# Side-chain replacements in a minibinder against a dynein heavy chain

The target was axonemal dynein heavy chain 6 from Mizuhopecten yessoensis, possibly a single domain of it.

Target sequence: MDKVKKSDLVELKALNAPPQDVKEILAATMTLLGKENARDYRTAKRELGSSTFLKTLSTFDVDSVSVEAAKKANEYIQGITVESVRKVSGASVSMFCWVQDVISQTEQIVIDFRAT

Starting binder sequence: MLERLRREVYEEKREVVRILQRIRERYEGNPEVPEIIDRAIDEVIDEYRPLRRIIRELERALRQ

This is the structural model for those sequences.
């Protein structure tokens, strides 16, 4: 899992008008974390400012994510690629990879349960 | 002992999903049943994962 770094959070928090893809990545992140008002950028900005946010991501337990939350987060990032994110915000790449990793692990459990 | 518990929880939840899938298939012509069953399956999966997390926490605690 690519690690989100403190420098990434500093750059993300400094954005006053983040590009749409960055907003969607942050909305997906907040959704996976179970935050209310996940689509409101102020929710993400508050969490990015938390002194424990990096620890929350690095110690995050994928088993805390509901199937519905994973589906919603996946919808937010639909159509976004690492290449497109890098073009608009290099700092968002690690966050995007984190989101994709969490969703992928959740989807694998669903696949396993539904396959038989 | 905790490995046995983990395996039993997984197998129990997987069996419930199989039953739900057979019901879904039997009533696929009803416009509402497939959606209700899909939500029920999602809930079963959502019951399994927190239990697996708690078992891992117990394993860590007992190791110390």
């Amino acid at each position: 899992m690519d690690k989100v770094k403190k420098s990434d959070l500093v750059e993300l928090k400094a954005l006053n008008a983040p590009p749409q893809d960055v907003k969607e990545i942050l909305a997906a992140t907040m959704t996976l974390l179970g935050k209310e008002n996940a689509r409101d950028y102020r929710t993400a900005k508050r969490e990015l400012g938390s002194s424990t946010f990096l620890k929350t991501l690095s110690t995050f337990d994928v088993d805390s994510v509901s199937v519905e939350a994973a589906k919603k987060a996946n919808e937010y990032i639909q159509g976004i690629t690492v290449e497109s994110v890098r073009k608009v915000s290099g700092a968002s790449v690690s966050m995007f990879c984190w989101v994709q990793d969490v969703i992928s692990q959740t989807e694998q459990i669903v696949i396993d349960f539904r396959a038989t | 002992m905790l490995e046995r518990l983990r395996r039993e929880v997984y197998e129990e939840k997987r069996e419930v999903v199989r039953i739900l899938q057979r019901i879904r298939e039997r009533y696929e012509g009803n416009p509402e049943v497939p959606e209700i069953i899909d939500r029920a399956i999602d809930e079963v999966i959502d019951e399994y994962r927190p239990l697996r997390r708690i078992i891992r926490e117990l394993e860590r605690a007992l190791r110390q």

All structures and binding outcomes here were predicted by computer, and none was measured.

## Helix 2 and the target surface around V67 and R114

The first variant, D46->E in the binder's helix 2, was predicted to be harmful. D46 had rested against target S66 and hydrogen-bonded to the backbone of target V67, whereas the variant had no reliable binding pose. Glutamate keeps the charge but adds a methylene group, which may have carried the carboxylate too far for that bond.

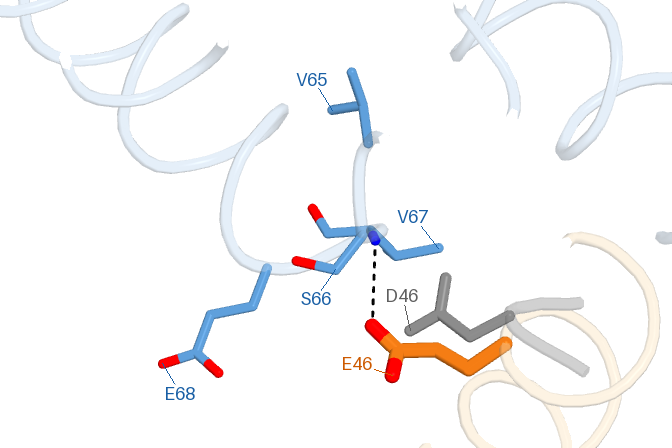
Binder D46->E beside target V65, S66, V67 and E68, with the old side chain in gray, the new one in orange and target residues in blue. Dashes in these pictures mark polar contacts in a single prediction; the text counts only contacts that most of the models share.

With D46->M at the same position, predicted affinity was also lower than for the starting design, and the binder could not be placed with confidence. Methionine is longer than aspartate and a poor hydrogen-bond acceptor, so it probably could not take over the link to the target's V67 backbone.

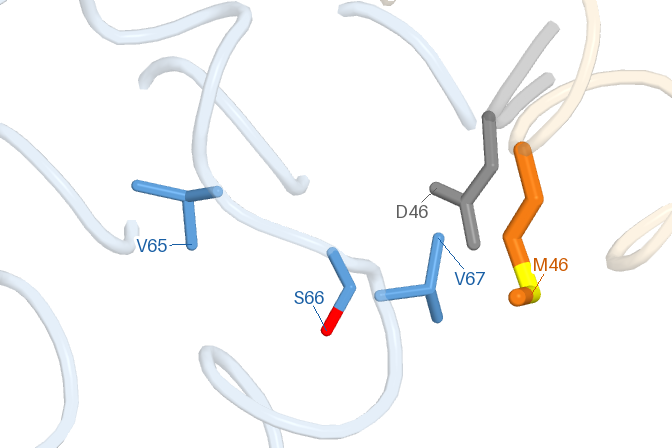
Binder D46->M with target V65, S66 and V67.

One residue earlier, I45->E was predicted to diminish binding. The binder's I45 had nestled among target V67, V110 and F113, and no convincing complex emerged without it. A likely reason was the cost of stripping water from a carboxylate to bury it among nonpolar side chains.

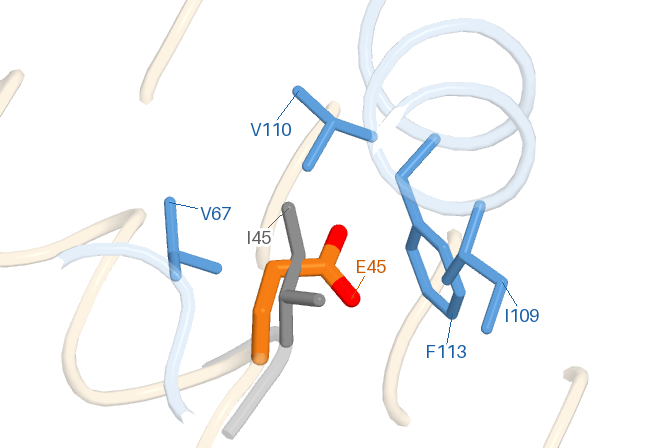
Binder I45->E, overlaid on the earlier design's pose, with target V67, I109, V110 and F113.

The replacement I41->L, a turn back along helix 2, lowered predicted affinity. I41 had lain against target R114, while the leucine variant's placement was uncertain. The two side chains are the same size and both nonpolar, so the position of the branch may have mattered, though no contact showed how.

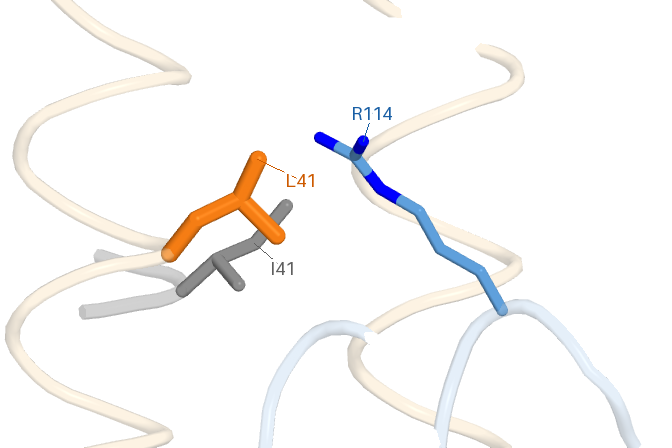
Binder I41->L next to target R114.

## The target's D61 to V65 stretch and the flanks of the interface

R49->K in helix 2 was predicted to boost binding, and this variant became the best design so far. R49 had touched target D63 and I109 and hydrogen-bonded to the V65 backbone. K49 kept those contacts and also bonded to the backbone of target V62. Its compact ammonium group may have fitted between the backbone carbonyls better than arginine's broad, flat tip.

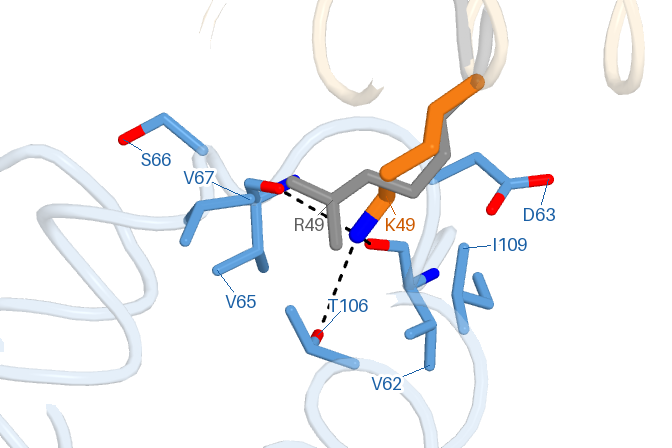
Binder R49->K among target residues including V62, D63, V65 and I109.

The next variant added Y10->R and Q21->Y in helix 1 and D46->E in helix 2, and its predicted affinity was far lower. Binder Y10 had leaned on target F113, Q21 had bonded to the target's R114 backbone, and D46 to its V67 backbone. No trustworthy pose remained. E46 had already been unfavorable alone, but the share of each replacement here could not be separated.

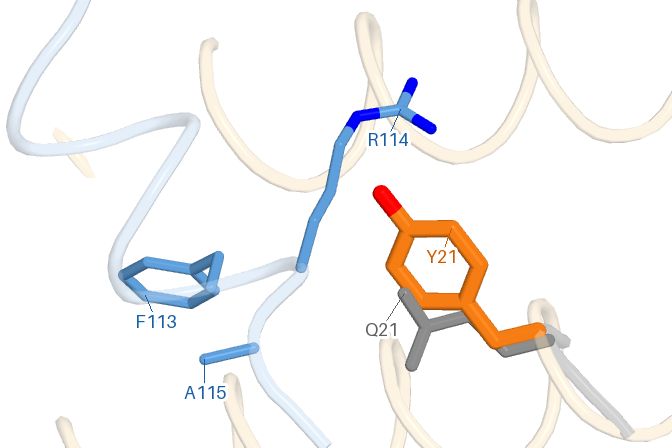
Binder Q21->Y, superimposed on the earlier design's pose, near target F113, R114 and A115.

Farther along helix 2, R53->N was predicted to be very harmful. R53 had lain against D61 in a target loop and formed a salt bridge with it, and the variant lacked a dependable pose. Asparagine is both uncharged and much shorter, so the loss could have reflected reach and packing as well as charge. It also tends to favor helices less than arginine does.

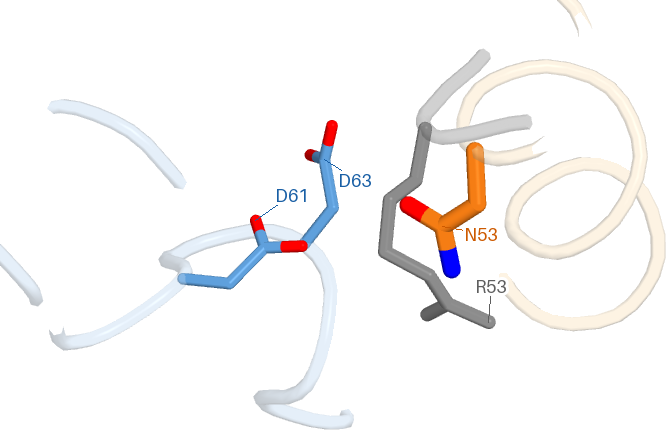
Binder R53->N, placed on the earlier design's pose, with target D61 and D63.

## Both helices around target F113, R114 and V67

In helix 1, K13->T raised predicted affinity and joined K49 in the best design so far. Both the old and new side chains touched target F113, and elsewhere binder D42 lost its salt bridge to target R114. A small, uncharged residue may have been a better neighbor for the aromatic ring, but the contacts did not explain the gain.

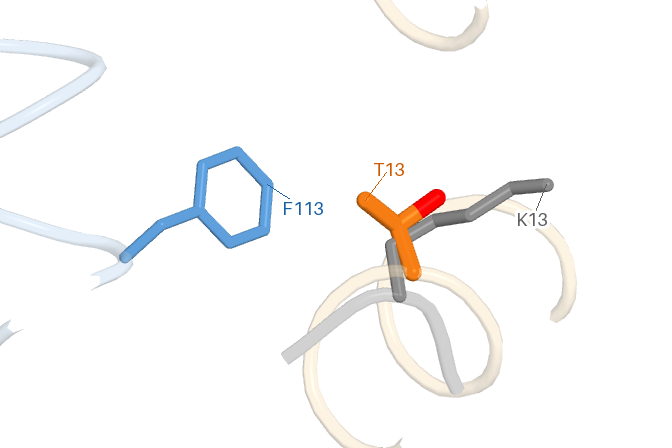
Binder K13->T beside target F113.

On that background, D46->T was predicted to be harmless but offered no clear gain, so D46 stayed. Threonine kept the contact with target S66 and the hydrogen bond to the V67 backbone, though it no longer packed against V67. Binder K49 gained a hydrogen bond to target T106, and binder R53 a salt bridge to target D61. A short polar side chain could apparently serve at position 46 without a negative charge.

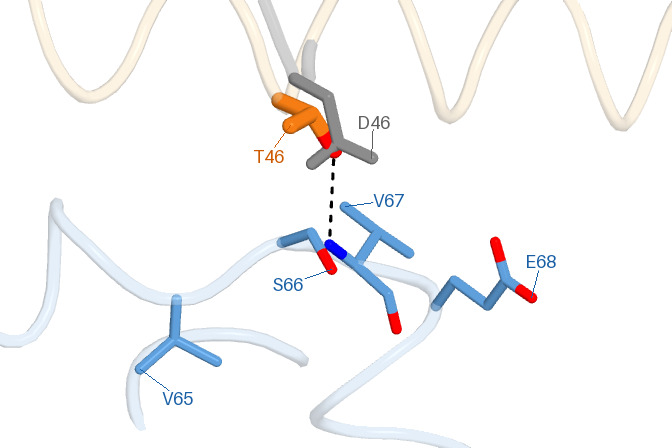
Binder D46->T alongside target V65 through E68.

Combining I41->T, D46->S and Y48->F in helix 2 greatly diminished predicted binding. T41 still met target R114, S46 still bonded to the target's V67 backbone, and F48 still touched target F113. However, position 46 stopped packing against V67, and binder Q21 lost its hold on target R114, even as binder D42 regained its salt bridge there. Reduced packing or the missing tyrosine hydroxyl could have contributed, but no single replacement could be blamed.

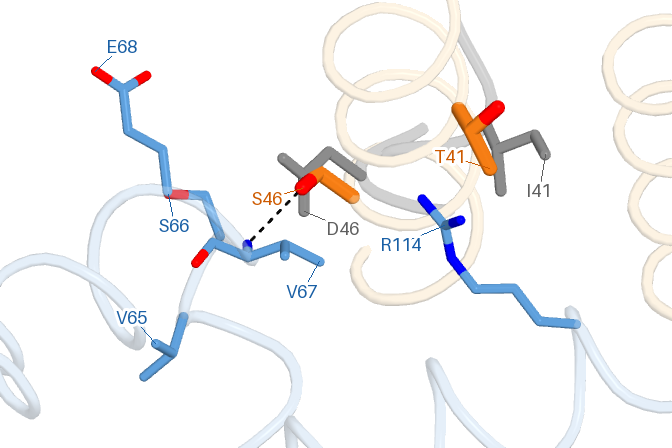
Binder D46->S and I41->T with target V65 through E68 and R114.

Made alone, Y48->L gave a much lower predicted affinity. Y48 had packed against target F113, while leucine found no consistent partner. The effect spread along the helix: binder I45 lost contact with target V67, and binder K49 lost its bond to the target's V62 backbone and its salt bridge to D63. A new contact between binder V17 and target R114 did not compensate. The large aromatic side chain may have helped to seat the whole helix.

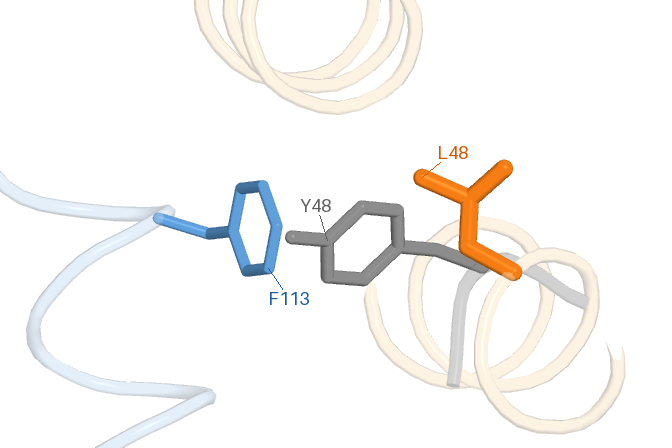
Binder Y48->L near target F113.

Q21->M in helix 1 was predicted to be helpful and was carried forward with T13 and K49. Glutamine had both touched target R114 and hydrogen-bonded to its backbone, whereas methionine kept only the packing. Arginine has a nonpolar stem beneath its charged tip, which may have suited a flexible, greasy neighbor. A hydrogen bond near solvent can also be worth little, because water offers a substitute.

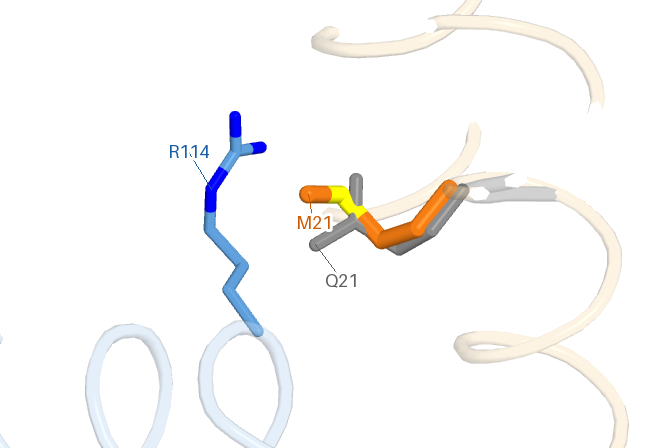
Binder Q21->M beside target R114.

## Charged partners from target D61 to R114

A variant carrying D42->N, I45->V and R52->E in helix 2 was predicted to bind far more weakly than the best design so far. N42 stayed against target V67 but lost the salt bridge to K71. The smaller V45 retained target V110 and F113 but no longer reached V67. E52 only grazed target D63, where R52 had formed a salt bridge, and binder K49 lost its bonds to target V62 and D63. Lost charge pairing and looser packing were both plausible causes.

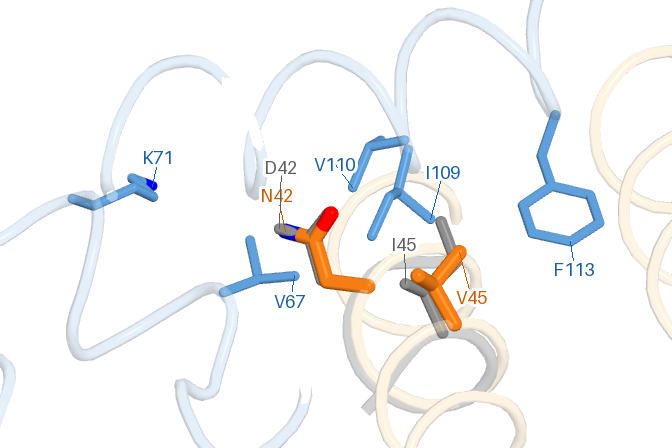
Binder I45->V and D42->N with target V67, K71, I109, V110 and F113.

Together, R14->K in helix 1 and D38->E and Y48->M in helix 2 were predicted to be strongly harmful. K14 stayed on target F113 and traded contact with T116 for a hydrogen bond to the A115 backbone. E38 preserved the salt bridge to target R114, and M48 still touched target F113. Elsewhere, binder Y10 gained a bond to the target's D112 backbone, binder V17 shifted from target F113 to R114, and binder I45 lost target V67. That last loss echoed Y48->L and cast suspicion on removing the ring, without isolating it.

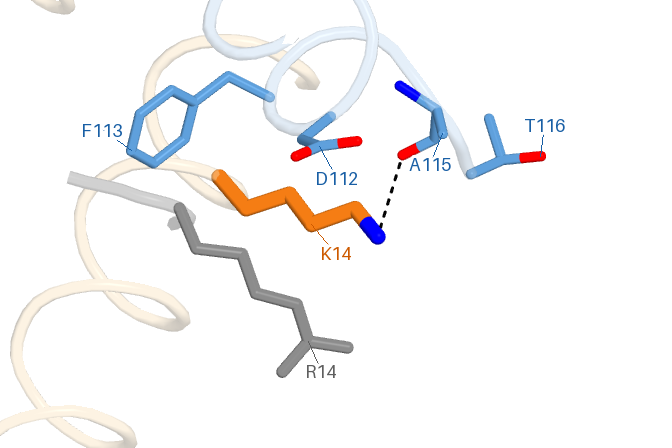
Binder R14->K with target D112, F113, A115 and T116.

With T13->A in helix 1 and K49->L and R56->K in helix 2, predicted affinity fell sharply. A13 still touched target F113, and K56 kept the salt bridges to target D61 and D63. L49 lay against target D63 and I109, but it could form neither lysine's hydrogen bond to the V62 backbone nor its salt bridge to D63. This made position 49 the likeliest source of the loss, although the other replacements were not tried separately.

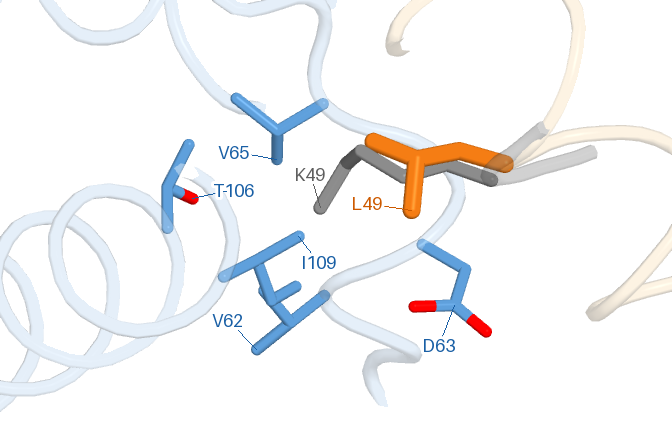
Binder K49->L among target V62, D63, V65, T106 and I109.

## The target's S66 to E68 turn and the interface edges

The single replacement D46->N left predicted affinity essentially unchanged and was not adopted at this step. Asparagine, close to aspartate in shape, kept the packing against target S66 and V67 and the bond to the V67 backbone. Its amide can also donate hydrogen bonds, and it formed one with target E68, but that extra contact brought no evident advantage.

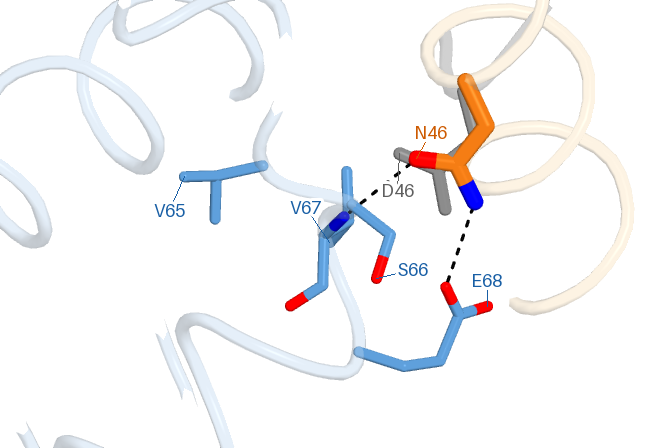
Binder D46->N beside target V65, S66, V67 and E68.

Y10->L and R24->D in helix 1, combined with D46->K in helix 2, were predicted to diminish binding severely. Binder R24 had sat near the like-charged target R114, so an acid there might have seemed attractive, but the variant had no credible pose in which to judge it. It also removed the binder's Y10 ring from target F113 and put a long side chain at position 46, where glutamate and methionine had fared poorly. Either could have masked any benefit of D24.

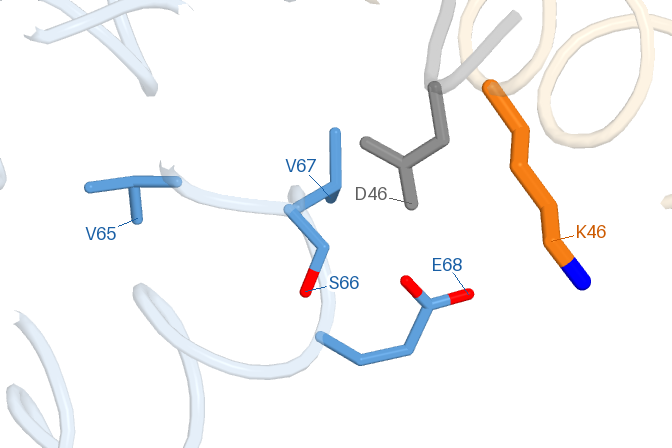
Binder D46->K near target V65 through E68.

R14->K in helix 1, with D46->N and R53->M in helix 2, was predicted to boost binding, and all three were kept. K14 gave up contact with target T116 but stayed against F113 and hydrogen-bonded to the backbones of D112, F113 and A115. N46 again added a bond to target E68. Binder R53 had by then only been packing against target D61, whereas M53 spread across D61, D63 and S64, suggesting that reach mattered more than charge there. Since N46 alone had been neutral, the gain probably involved K14, M53 or the combination.

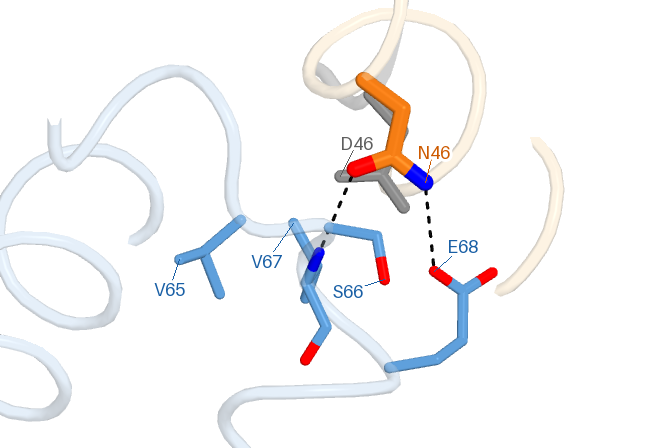
Binder D46->N in the combined variant, with target V65, S66, V67 and E68.

## The interface as a whole

That last variant was the best overall, with a predicted affinity far higher than that of the starting design. It carried K13->T, R14->K, Q21->M, D46->N, R49->K and R53->M.

Final binder sequence: MLERLRREVYEETKEVVRILMRIRERYEGNPEVPEIIDRAIDEVINEYKPLRMIIRELERALRQ

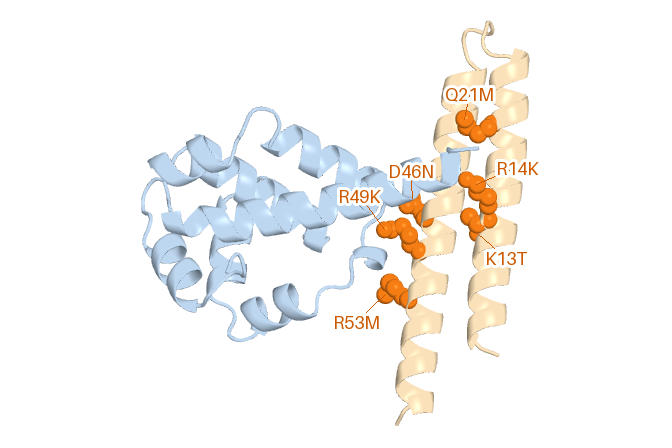
The final complex, with the target in pale blue, the binder in pale orange and side chains that differ from the start as orange spheres.

The predictions favored a binder that surrounded target F113 with Y10, T13, K14, V17, I45 and Y48. The clearest preferences there were for nonpolar isoleucine over glutamate at 45, aromatic tyrosine over leucine at 48, and threonine over lysine at 13. Against target R114, they favored methionine at binder position 21 and isoleucine over leucine at 41.

Where the target exposed its backbone, the predictions favored polar side chains of suitable length. Binder position 46 accepted aspartate, asparagine or threonine, while position 49 did best with lysine. Lysine at 14 and methionine at 53 were supported only in combination. The best design also retained salt bridges from binder D38 to target R114, from D42 to target K71, and from R52 and R56 to the acidic patch of target D61 and D63, though none of these binder residues was varied alone.

The changes to avoid, by these predictions, were a long side chain at 46, a buried acid at 45, loss of the ring at 48, a short asparagine at 53 and, less certainly, a nonpolar residue at 49 or an acid at 52.